Target, the molybdopterin synthase sulfur carrier subunit from Neomicrococcus: MRIRYFASAAAAAGTKEEFLDLATIEESSLNNSGTETASAHSSVTLGELLDYLSAHRAPETVKETVGSDGQPVLQRIPSLARVLGQSSFLINGKNERSRDRVLKESDMVDILPPFAGG

Starting design, a 68-residue minibinder: QNPGRFSEEDLEIALYLYRRLKNGSDPEEVFRFLREIMPPNQADKFIRIYRRYGAGMSDEEFERLLRQ

In silico complex, binder last:
């Protein structure tokens, strides 16, 4: 499954895209819920993907950049969890609002953070 | 403040949505989505430019019009 991060979501994720197998998400769920319920979880939802990314990607960081005058500037990069909580999502280019949307390995998920507005 | 202004991050998303229109996405579906994710002045500017010039522009020309 392909995930694309736009704008501040890419900064928070540390990449513009990644490939994540649904089995990885299912395996993480098994580790949290115990062994007996884990034998054949065959469906992963958008909500489970978002929860996985929120838990398994970098927290808030600070990035040093160089300002226009050559002086160092510290910039806070919000956690991916925070960005995801404010984002809109496209699945195969269509807006998806339901956390219950079942994902397929062929799906492409676009993560669009809120617009800065100027 | 400039309520119709697109930041560099905003332009990245706007250009992606313009490319979807160029590739045959339904304009009314895209416009509805724009109104959900953008401030009204930004969404209206995008839609006005698209309705005037259509899908025939380069990405660079569309970006230039958004920046004005």
């Amino acid at each position: 499954m392909r995930i694309r991060y736009f704008a501040s979501a890419a900064a928070a994720a540390g990449t513009k895209e990644e490939f994540l197998d649904l089995a990885t998400i299912e395996e993480s769920s098994l580790n949290n819920s115990g062994t007996e319920t884990a034998s054949a979880h065959s469906s992963v939802t958008l909500g489970e993907l978002l929860d996985y990314l929120s838990a398994h990607r970098a927290p808030e960081t600070v990035k040093e950049t160089v300002g226009s005058d050559g002086q160092p500037v510290l910039q806070r990069i919000p956690s991916l969890a925070r960005v995801l909580g404010q984002s809109s999502f496209l699945i195969n280019g269509k807006n998806e609002r339901s956390r219950d949307r079942v994902l397929k390995e062929s799906d492409m998920v676009d993560i669009l953070p809120p617009f800065a507005g100027g | 403040q400039n309520p119709g202004r697109f930041s560099e991050e905003d332009l990245e998303i706007a250009l992606y949505l313009y490319r979807r229109l160029k590739n045959g996405s339904d304009p009314e579906e895209v416009f509805r989505f724009l109104r959900e994710i953008m401030p009204p002045n930004q969404a209206d500017k995008f839609i006005r430019i698209y309705r005037r010039y259509g899908a025939g522009m380069s990405d660079e020309e569309f970006e230039r019009l958004l920046r004005q």

The site combined a hydrophobic patch on the target's strands (F6, L90, L112), a polar rim (R4, N95, R97, D110), the loop at A7 and the C-terminal tail from P113 to G118. The binder covered it with helices 1 and 2 and the adjoining loops. All structures and binding effects here were inferred by computation, and none was measured. Below, residues belong to the binder unless marked as the target's, and the template is the best design at that point.

## Round 1: F6L/Y16T

Loop residue F6 rested on target F115. Y16, on helix 1, lay against target F6 and L90 and hydrogen-bonded to target R4 and D110. Shrinking both was computed to be strongly unfavorable, and no reliable pose emerged. Lost aromatic packing was a plausible cause, though the two effects could not be separated.

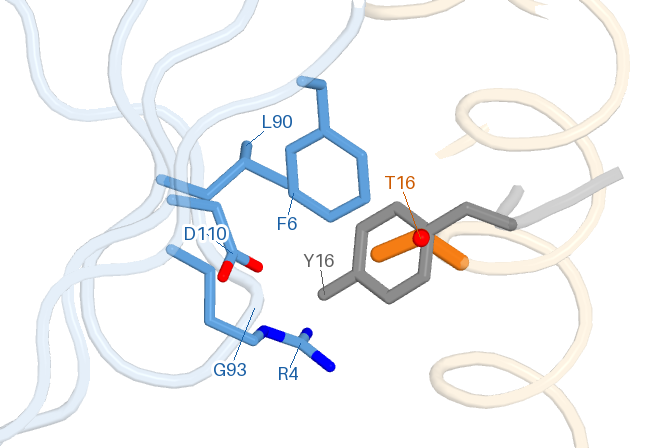
Y16T near target R4, F6, L90 and D110, with the old side chain gray, the new one orange and target residues blue. Throughout, dashed lines are the polar contacts of just the one model drawn; the discussion ignores those that don't recur across predictions.

## Round 2: S7N/R20S/F33Y/E36R

S7 grazed target A116, and R20 touched target G93. On helix 2, F33 sat among target S88, L90, N95 and L112, while E36 hydrogen-bonded to target N95 and formed a salt bridge with target R97. The set was computed to be unfavorable and left the binder's placement uncertain. Repulsion between R36 and target R97 may have contributed.

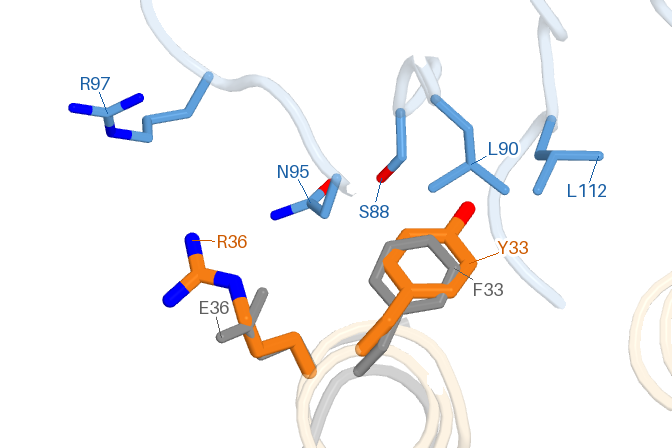
F33Y and E36R with target S88, L90, N95, R97 and L112.

## Round 3: R32A

R32, on helix 2, had no lasting contact with the target. Trimming it was computed to be neutral, and the template stayed as it was. Alanine also found no partner, suggesting the position mattered little to the interface.

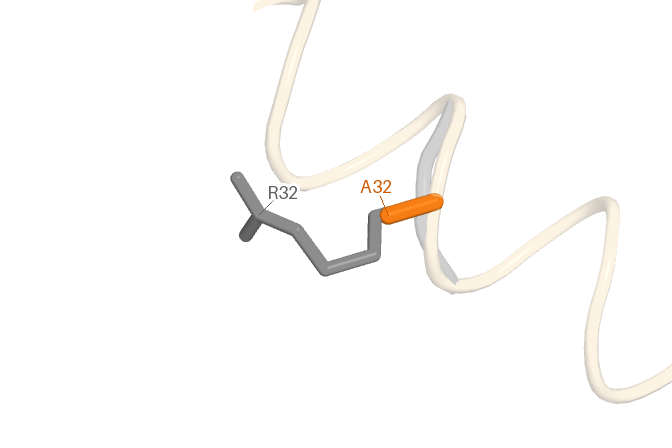
R32A, with no target residue close enough to draw.

## Round 4: F6M

This time F6, which leaned on target F115, was changed alone. Methionine was computed to be unfavorable and gave no trustworthy pose. A flexible chain probably replaced the flat ring poorly, either against the target's tail or in organizing the binder's own loop.

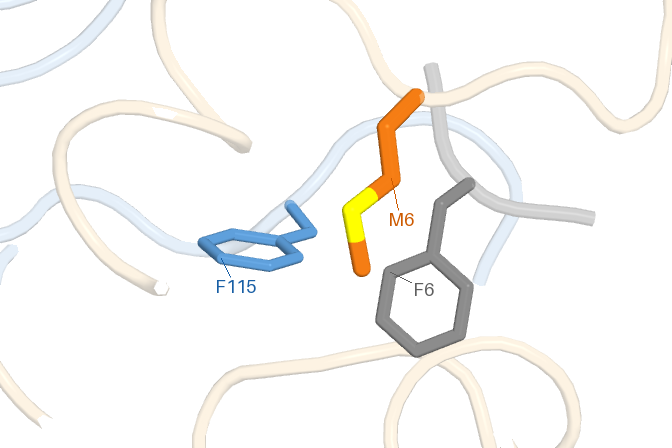
F6M beside target F115.

## Round 5: R20L

R20 reached from helix 1 to target G93. Leucine here was computed to be favorable and entered the template. It kept that contact, while I37 gained a backbone hydrogen bond with target F115, D10 lost its bond to target G117, and I13 lost contact with target P113. A compact nonpolar side chain may have suited the glycine surface better than a long charged one.

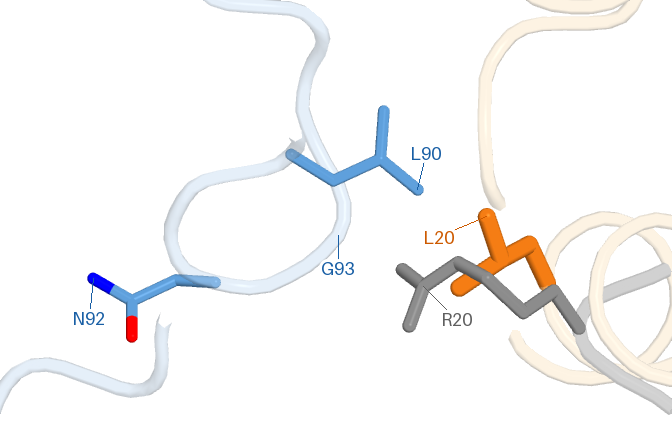
R20L near target L90, N92 and G93.

## Round 6: E9D/N23A

Both positions lay on helix 1, where E9 touched target A7 and N23 had no consistent partner. The pair was computed to be favorable and was carried forward. D9 still met target A7, D10 gained packing against target A116 and recovered its bond to target G117, and the I37 backbone bond disappeared. The shorter acid may have seated the helix better, or alanine may have stabilized it.

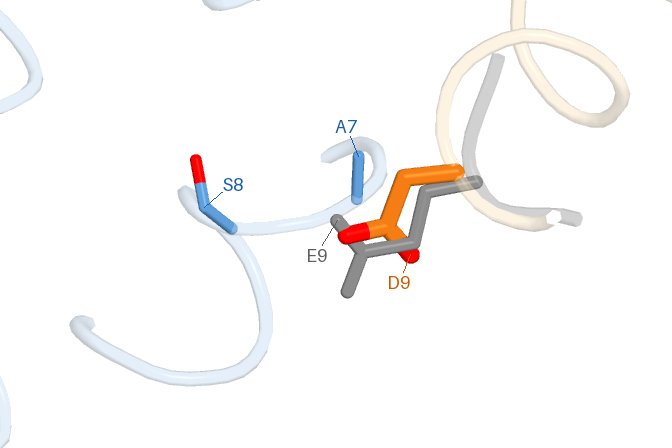
E9D beside target A7 and S8.

## Round 7: N2P/S7N/Y16F/F31L

Y16 contacted target F6 and L90 and hydrogen-bonded to target R4 and D110. S7 only brushed target A116, and N2 and F31 were outside the interface. Computed to be favorable, all four changes joined the template.

F16 gave up the hydrogen bonds and the target R4 contact, but lay against target F6, L90, D110 and now L112. I13 shifted from target F6 to target A7, and L20 left target G93. The other three changes added no contacts. Dropping the hydroxyl may have let the ring settle into the hydrophobic patch, although Y16F was not tested alone.

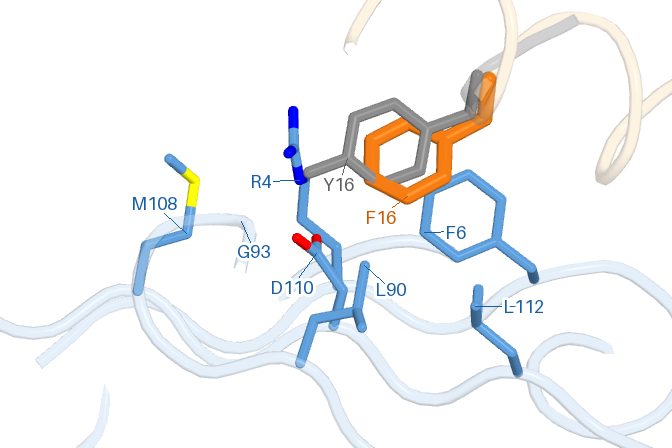
Y16F among target R4, F6, L90, D110 and L112.

## Round 8: Q1L/F33L/P39Y/Q42H

Q1 skimmed target G118, F33 covered target S88, L90, N95 and L112, and P39 and Q42 both met target G117. This combination was computed to be highly unfavorable. L33 retained only target L90, L1 had no stable contact, and D10, I13 and I37 each lost some packing. Y39 did gain a hydrogen bond to the target G117 backbone, and H42 reached target F115. Those gains perhaps could not offset the thinner coverage of the strands.

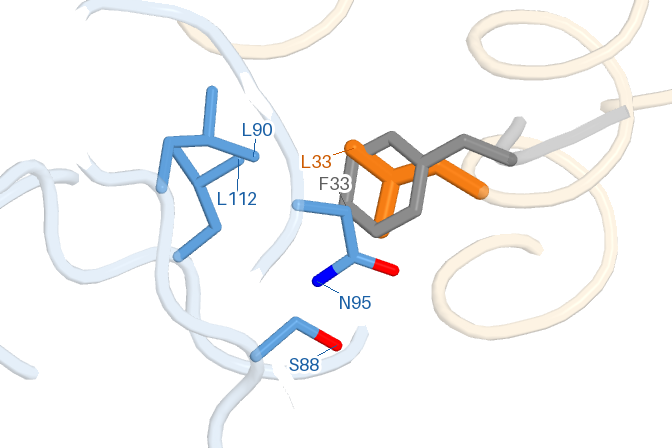
F33L facing target S88, L90, N95 and L112.

## Round 9: D10M/E12L/E36N/Q42R

D10 hydrogen-bonded to the backbone of target A116 and G117, and E12 to that of target A7. E36 paired with target R97, and Q42 touched target G117. The outcome was computed to be strongly unfavorable, with no dependable pose. Methionine and leucine cannot accept hydrogen bonds as carboxylates do, and asparagine cannot form a salt bridge, so several anchors were probably lost together.

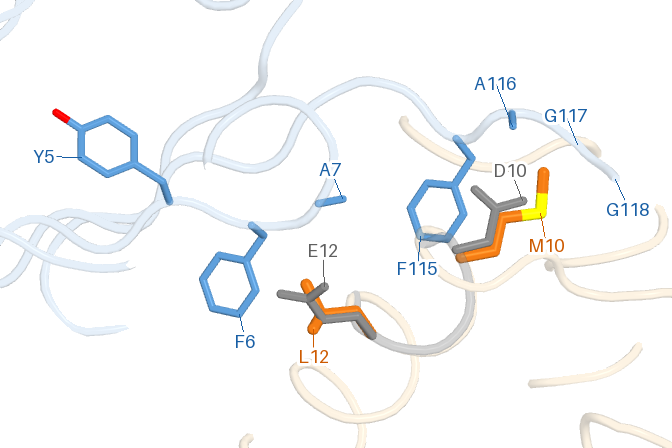
E12L and D10M laid onto the earlier design's pose, near target F6, A7 and F115 to G118.

## Round 10: D9E/M38L

D9 sat against target A7, and M38, in the loop after helix 2, against target F115. These conservative swaps were computed to be very unfavorable, and the binder could not be placed with confidence. The longer acid may have undone a benefit of round 6, or branched leucine may have fitted the target's ring poorly.

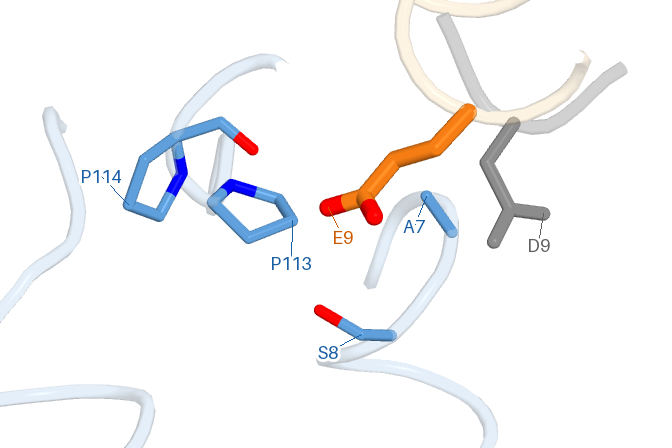
D9E laid onto the earlier design's pose, near target A7, S8, P113 and P114.

## Round 11: D10L/E12S

D10 held the backbone of the target's tail, while E12 lay on target F6 and bonded to the target A7 backbone. Replacing both was computed to be sharply unfavorable, again without a credible pose. With E36 and Q42 intact this time, the result suggested that at least one of these helix 1 acids was important.

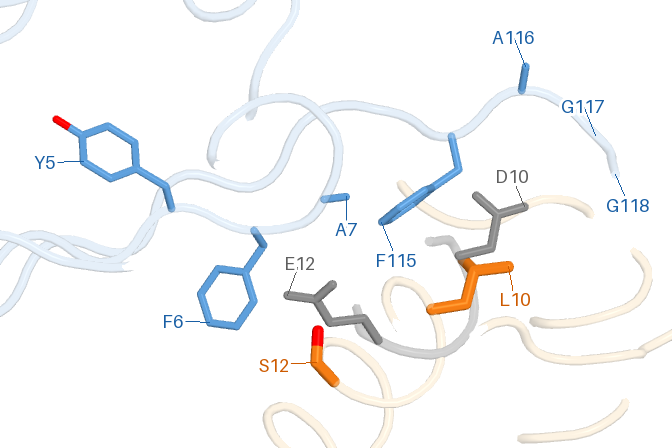
D10L and E12S with target F6, A7 and F115 to G118.

## Round 12: Q1E/D9E/E12Q/Q42A

Q1 lightly touched target G118, D9 and E12 engaged target A7, E12 also met target F6, and Q42 met target G117. Together the changes were computed to be strongly unfavorable. The binder took a different pose, with E9 forming salt bridges to target R2 and R4, Q12 against target G93, and E1 and A42 disengaged. The new charge pairs apparently did not compensate for leaving the original arrangement.

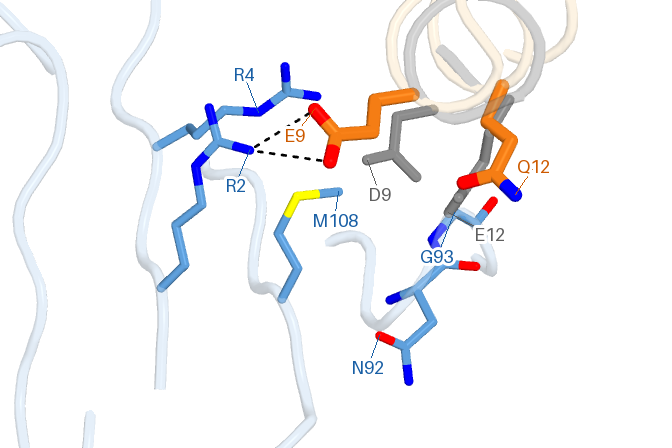
E12Q and D9E, with the old binder laid onto the new pose, near target R2, R4, G93 and M108.

## Round 13: R5Y/I13H

R5 had marginal contact with target G117 and G118, and I13 nestled among target A7, L112, P113 and F115. The pair was computed to be heavily unfavorable. Y5 rested on target G118, H13 traded target A7 for target F6, and E12 lost its backbone hydrogen bond, though L17 and I37 gained contacts with target F115. A polar ring was likely a poor match for the nonpolar surroundings of position 13.

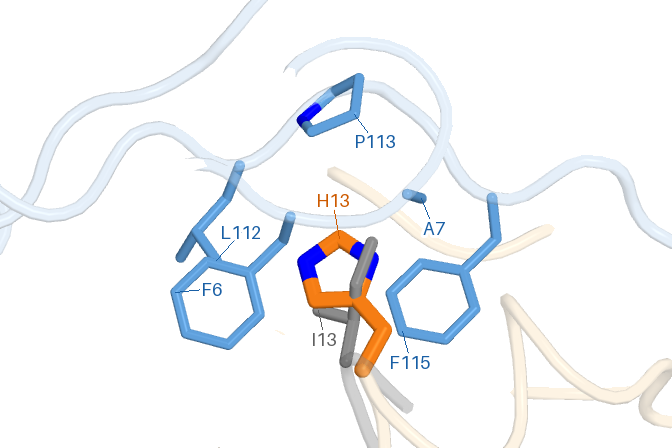
I13H among target F6, A7, L112, P113 and F115.

## Round 14: D9G/D10V/E12D/E36D

D9 and E12 contacted target A7, D10 bonded to the target's tail, and E36 paired with target R97. Changing all four was computed to be very unfavorable and yielded no convincing pose. Valine removed a hydrogen-bond acceptor, the shortened acids may have fallen short of their partners, and glycine may have loosened helix 1.

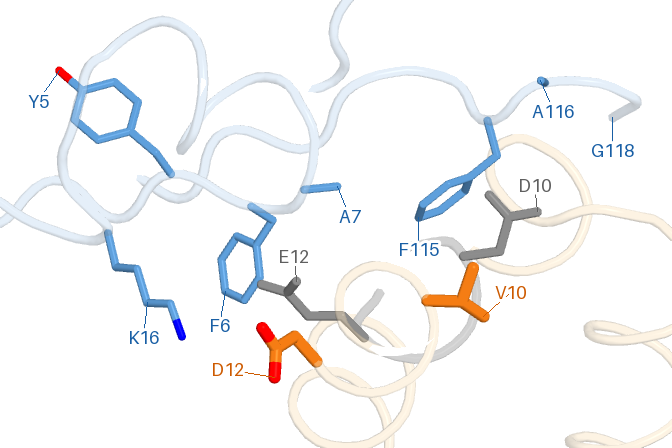
D10V and E12D near target F6, A7, F115 and A116.

## Round 15: Q1N/L17K

Q1 grazed target G118, and L17 on helix 1 made no persistent target contact. The variant was computed to be unfavorable by a wide margin. N1 had no regular partner, K17 just reached target L90, N95 and L112, and F33 lost its contact with target L112. The likely problem was a charge brought beside the hydrophobic center of the interface.

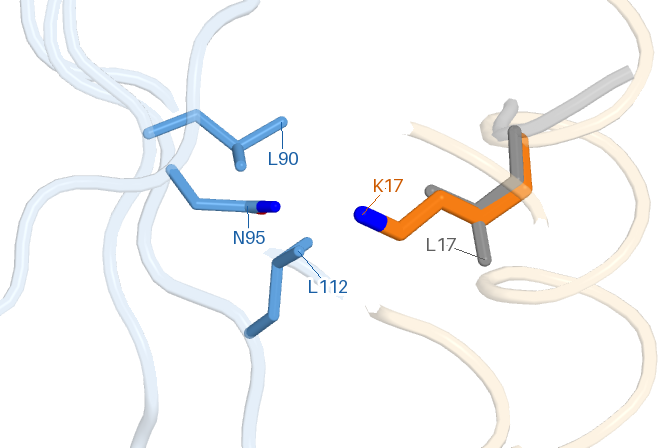
L17K near target L90, N95 and L112.

## Round 16: Q42N

Q42 extended from helix 3 to target G117. Shortening it by one methylene was computed to be unfavorable. N42 hardly reached that glycine, D10 lost its packing with target A116 and its bond to target G117, and I13 lost target L112. Glutamine may have had the length and shape to hold the tail where D10 could engage it.

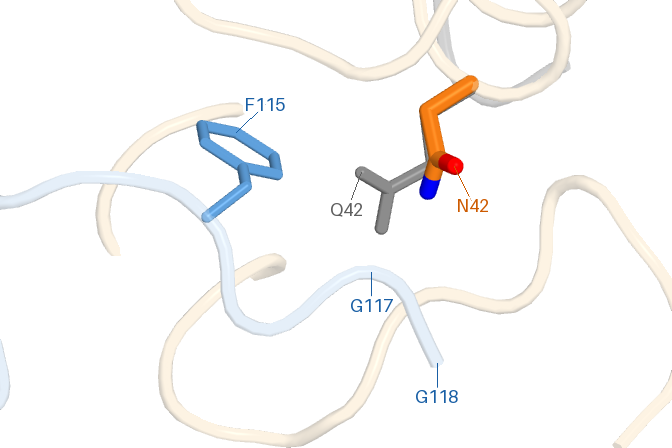
Q42N beside target F115, G117 and G118.

## Round 17: R5Y/F62M

R5 brushed target G117 and G118, while F62 on helix 4 lay outside the interface. This pair was computed to be favorable and became part of the template. Y5 touched the same glycines just as lightly and M62 found no partner, so the contacts did not explain the gain. The result did make I13H the likelier culprit in round 13.

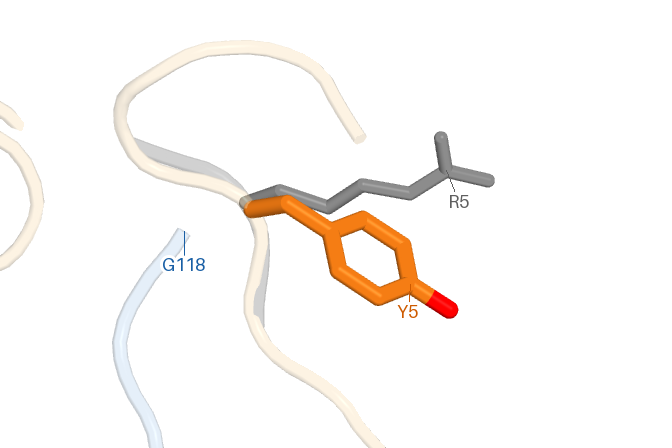
R5Y beside target G118.

## Round 18: D9E/F33Y

D9 touched target A7, and F33 lay over target S88, L90, N95 and L112. The added methylene and hydroxyl were together computed to be strongly unfavorable. Both residues kept their partners, leaving no explanation in the contacts. Burying the hydroxyl might have been costly, but D9E had also appeared in two other unfavorable variants, so neither change could be singled out.

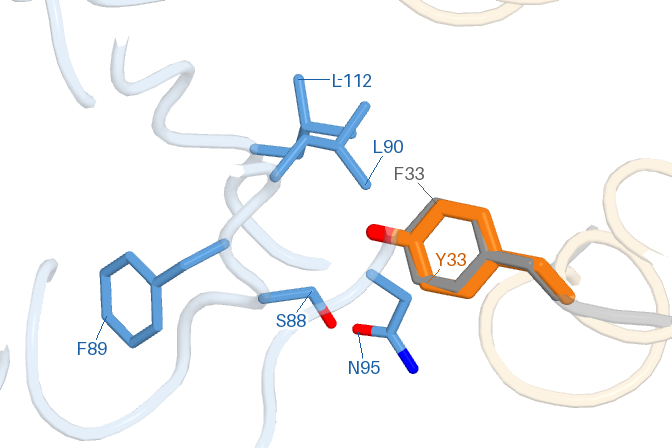
F33Y with target S88, F89, L90, N95 and L112.

## Round 19: F6W/E29F/E36Q/Q42M

F6 by now only skimmed target F115, as E29 did target K94. E36 formed the salt bridge with target R97, and Q42 met target G117. The set was computed to be highly unfavorable. W6 and M42 both pressed against target F115, and F29 against target K94 and N95, but Q36 kept only a hydrogen bond to target R97, and P39 lost target G117. The missing charge pair or crowding around the tail may have outweighed the extra packing.

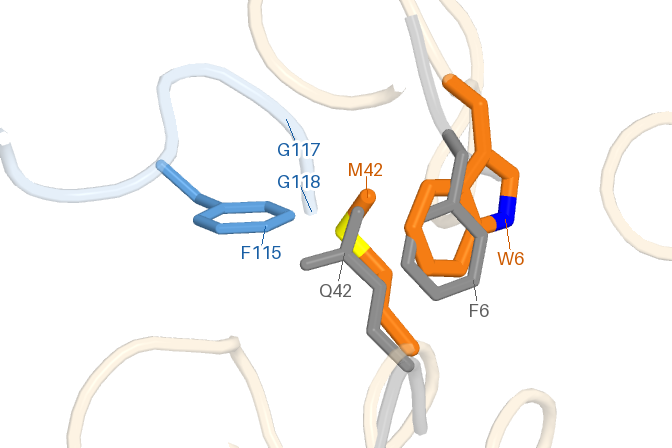
Q42M and F6W near target F115, G117 and G118.

## The resulting design and what the target wants

The best design came from round 17 and carried N2P/R5Y/S7N/E9D/Y16F/R20L/N23A/F31L/F62M. It was computed to be far more favorable than the start, with a confidently predicted interface.

Final sequence: QPPGYFNEDDLEIALFLYRLLKAGSDPEEVLRFLREIMPPNQADKFIRIYRRYGAGMSDEEMERLLRQ

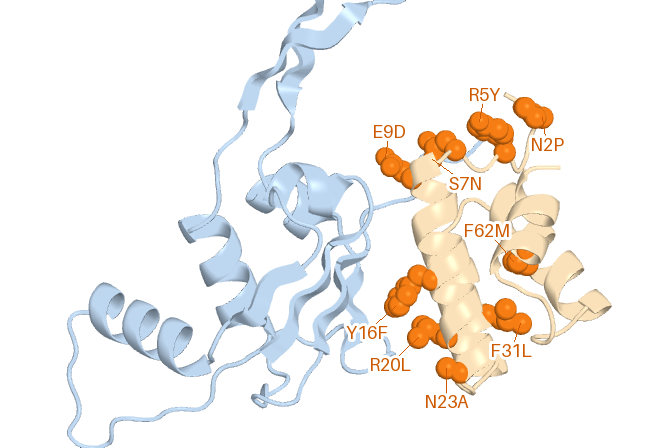
The whole final complex, with the target pale blue, the binder pale orange and side chains that differ from the start as orange spheres.

The predictions favored a nonpolar center, with aliphatic I13 between the target's A7 loop and tail, and phenylalanines at 16 and 33 over target L90 and L112. Around it they favored acids: D10 and E12 for the target's backbone, E36 for target R97, and probably the shorter aspartate at 9. The target's tail was best accommodated by I37 and M38 against its F115, with the binder's F6 nearby, and by P39 and Q42 against its G117. At the edge, leucine was preferred to arginine at 20.

The predictions argued against F6M and Q42N, each tested alone. Less directly, because the changes came in groups, they argued against polar or charged residues at 13 and 17, smaller side chains at 16 and 33, a hydroxyl at 33, and removing or shortening the acids at 10, 12 and 36. New contacts alone were a poor guide, since several variants gained them and were still computed to be strongly unfavorable.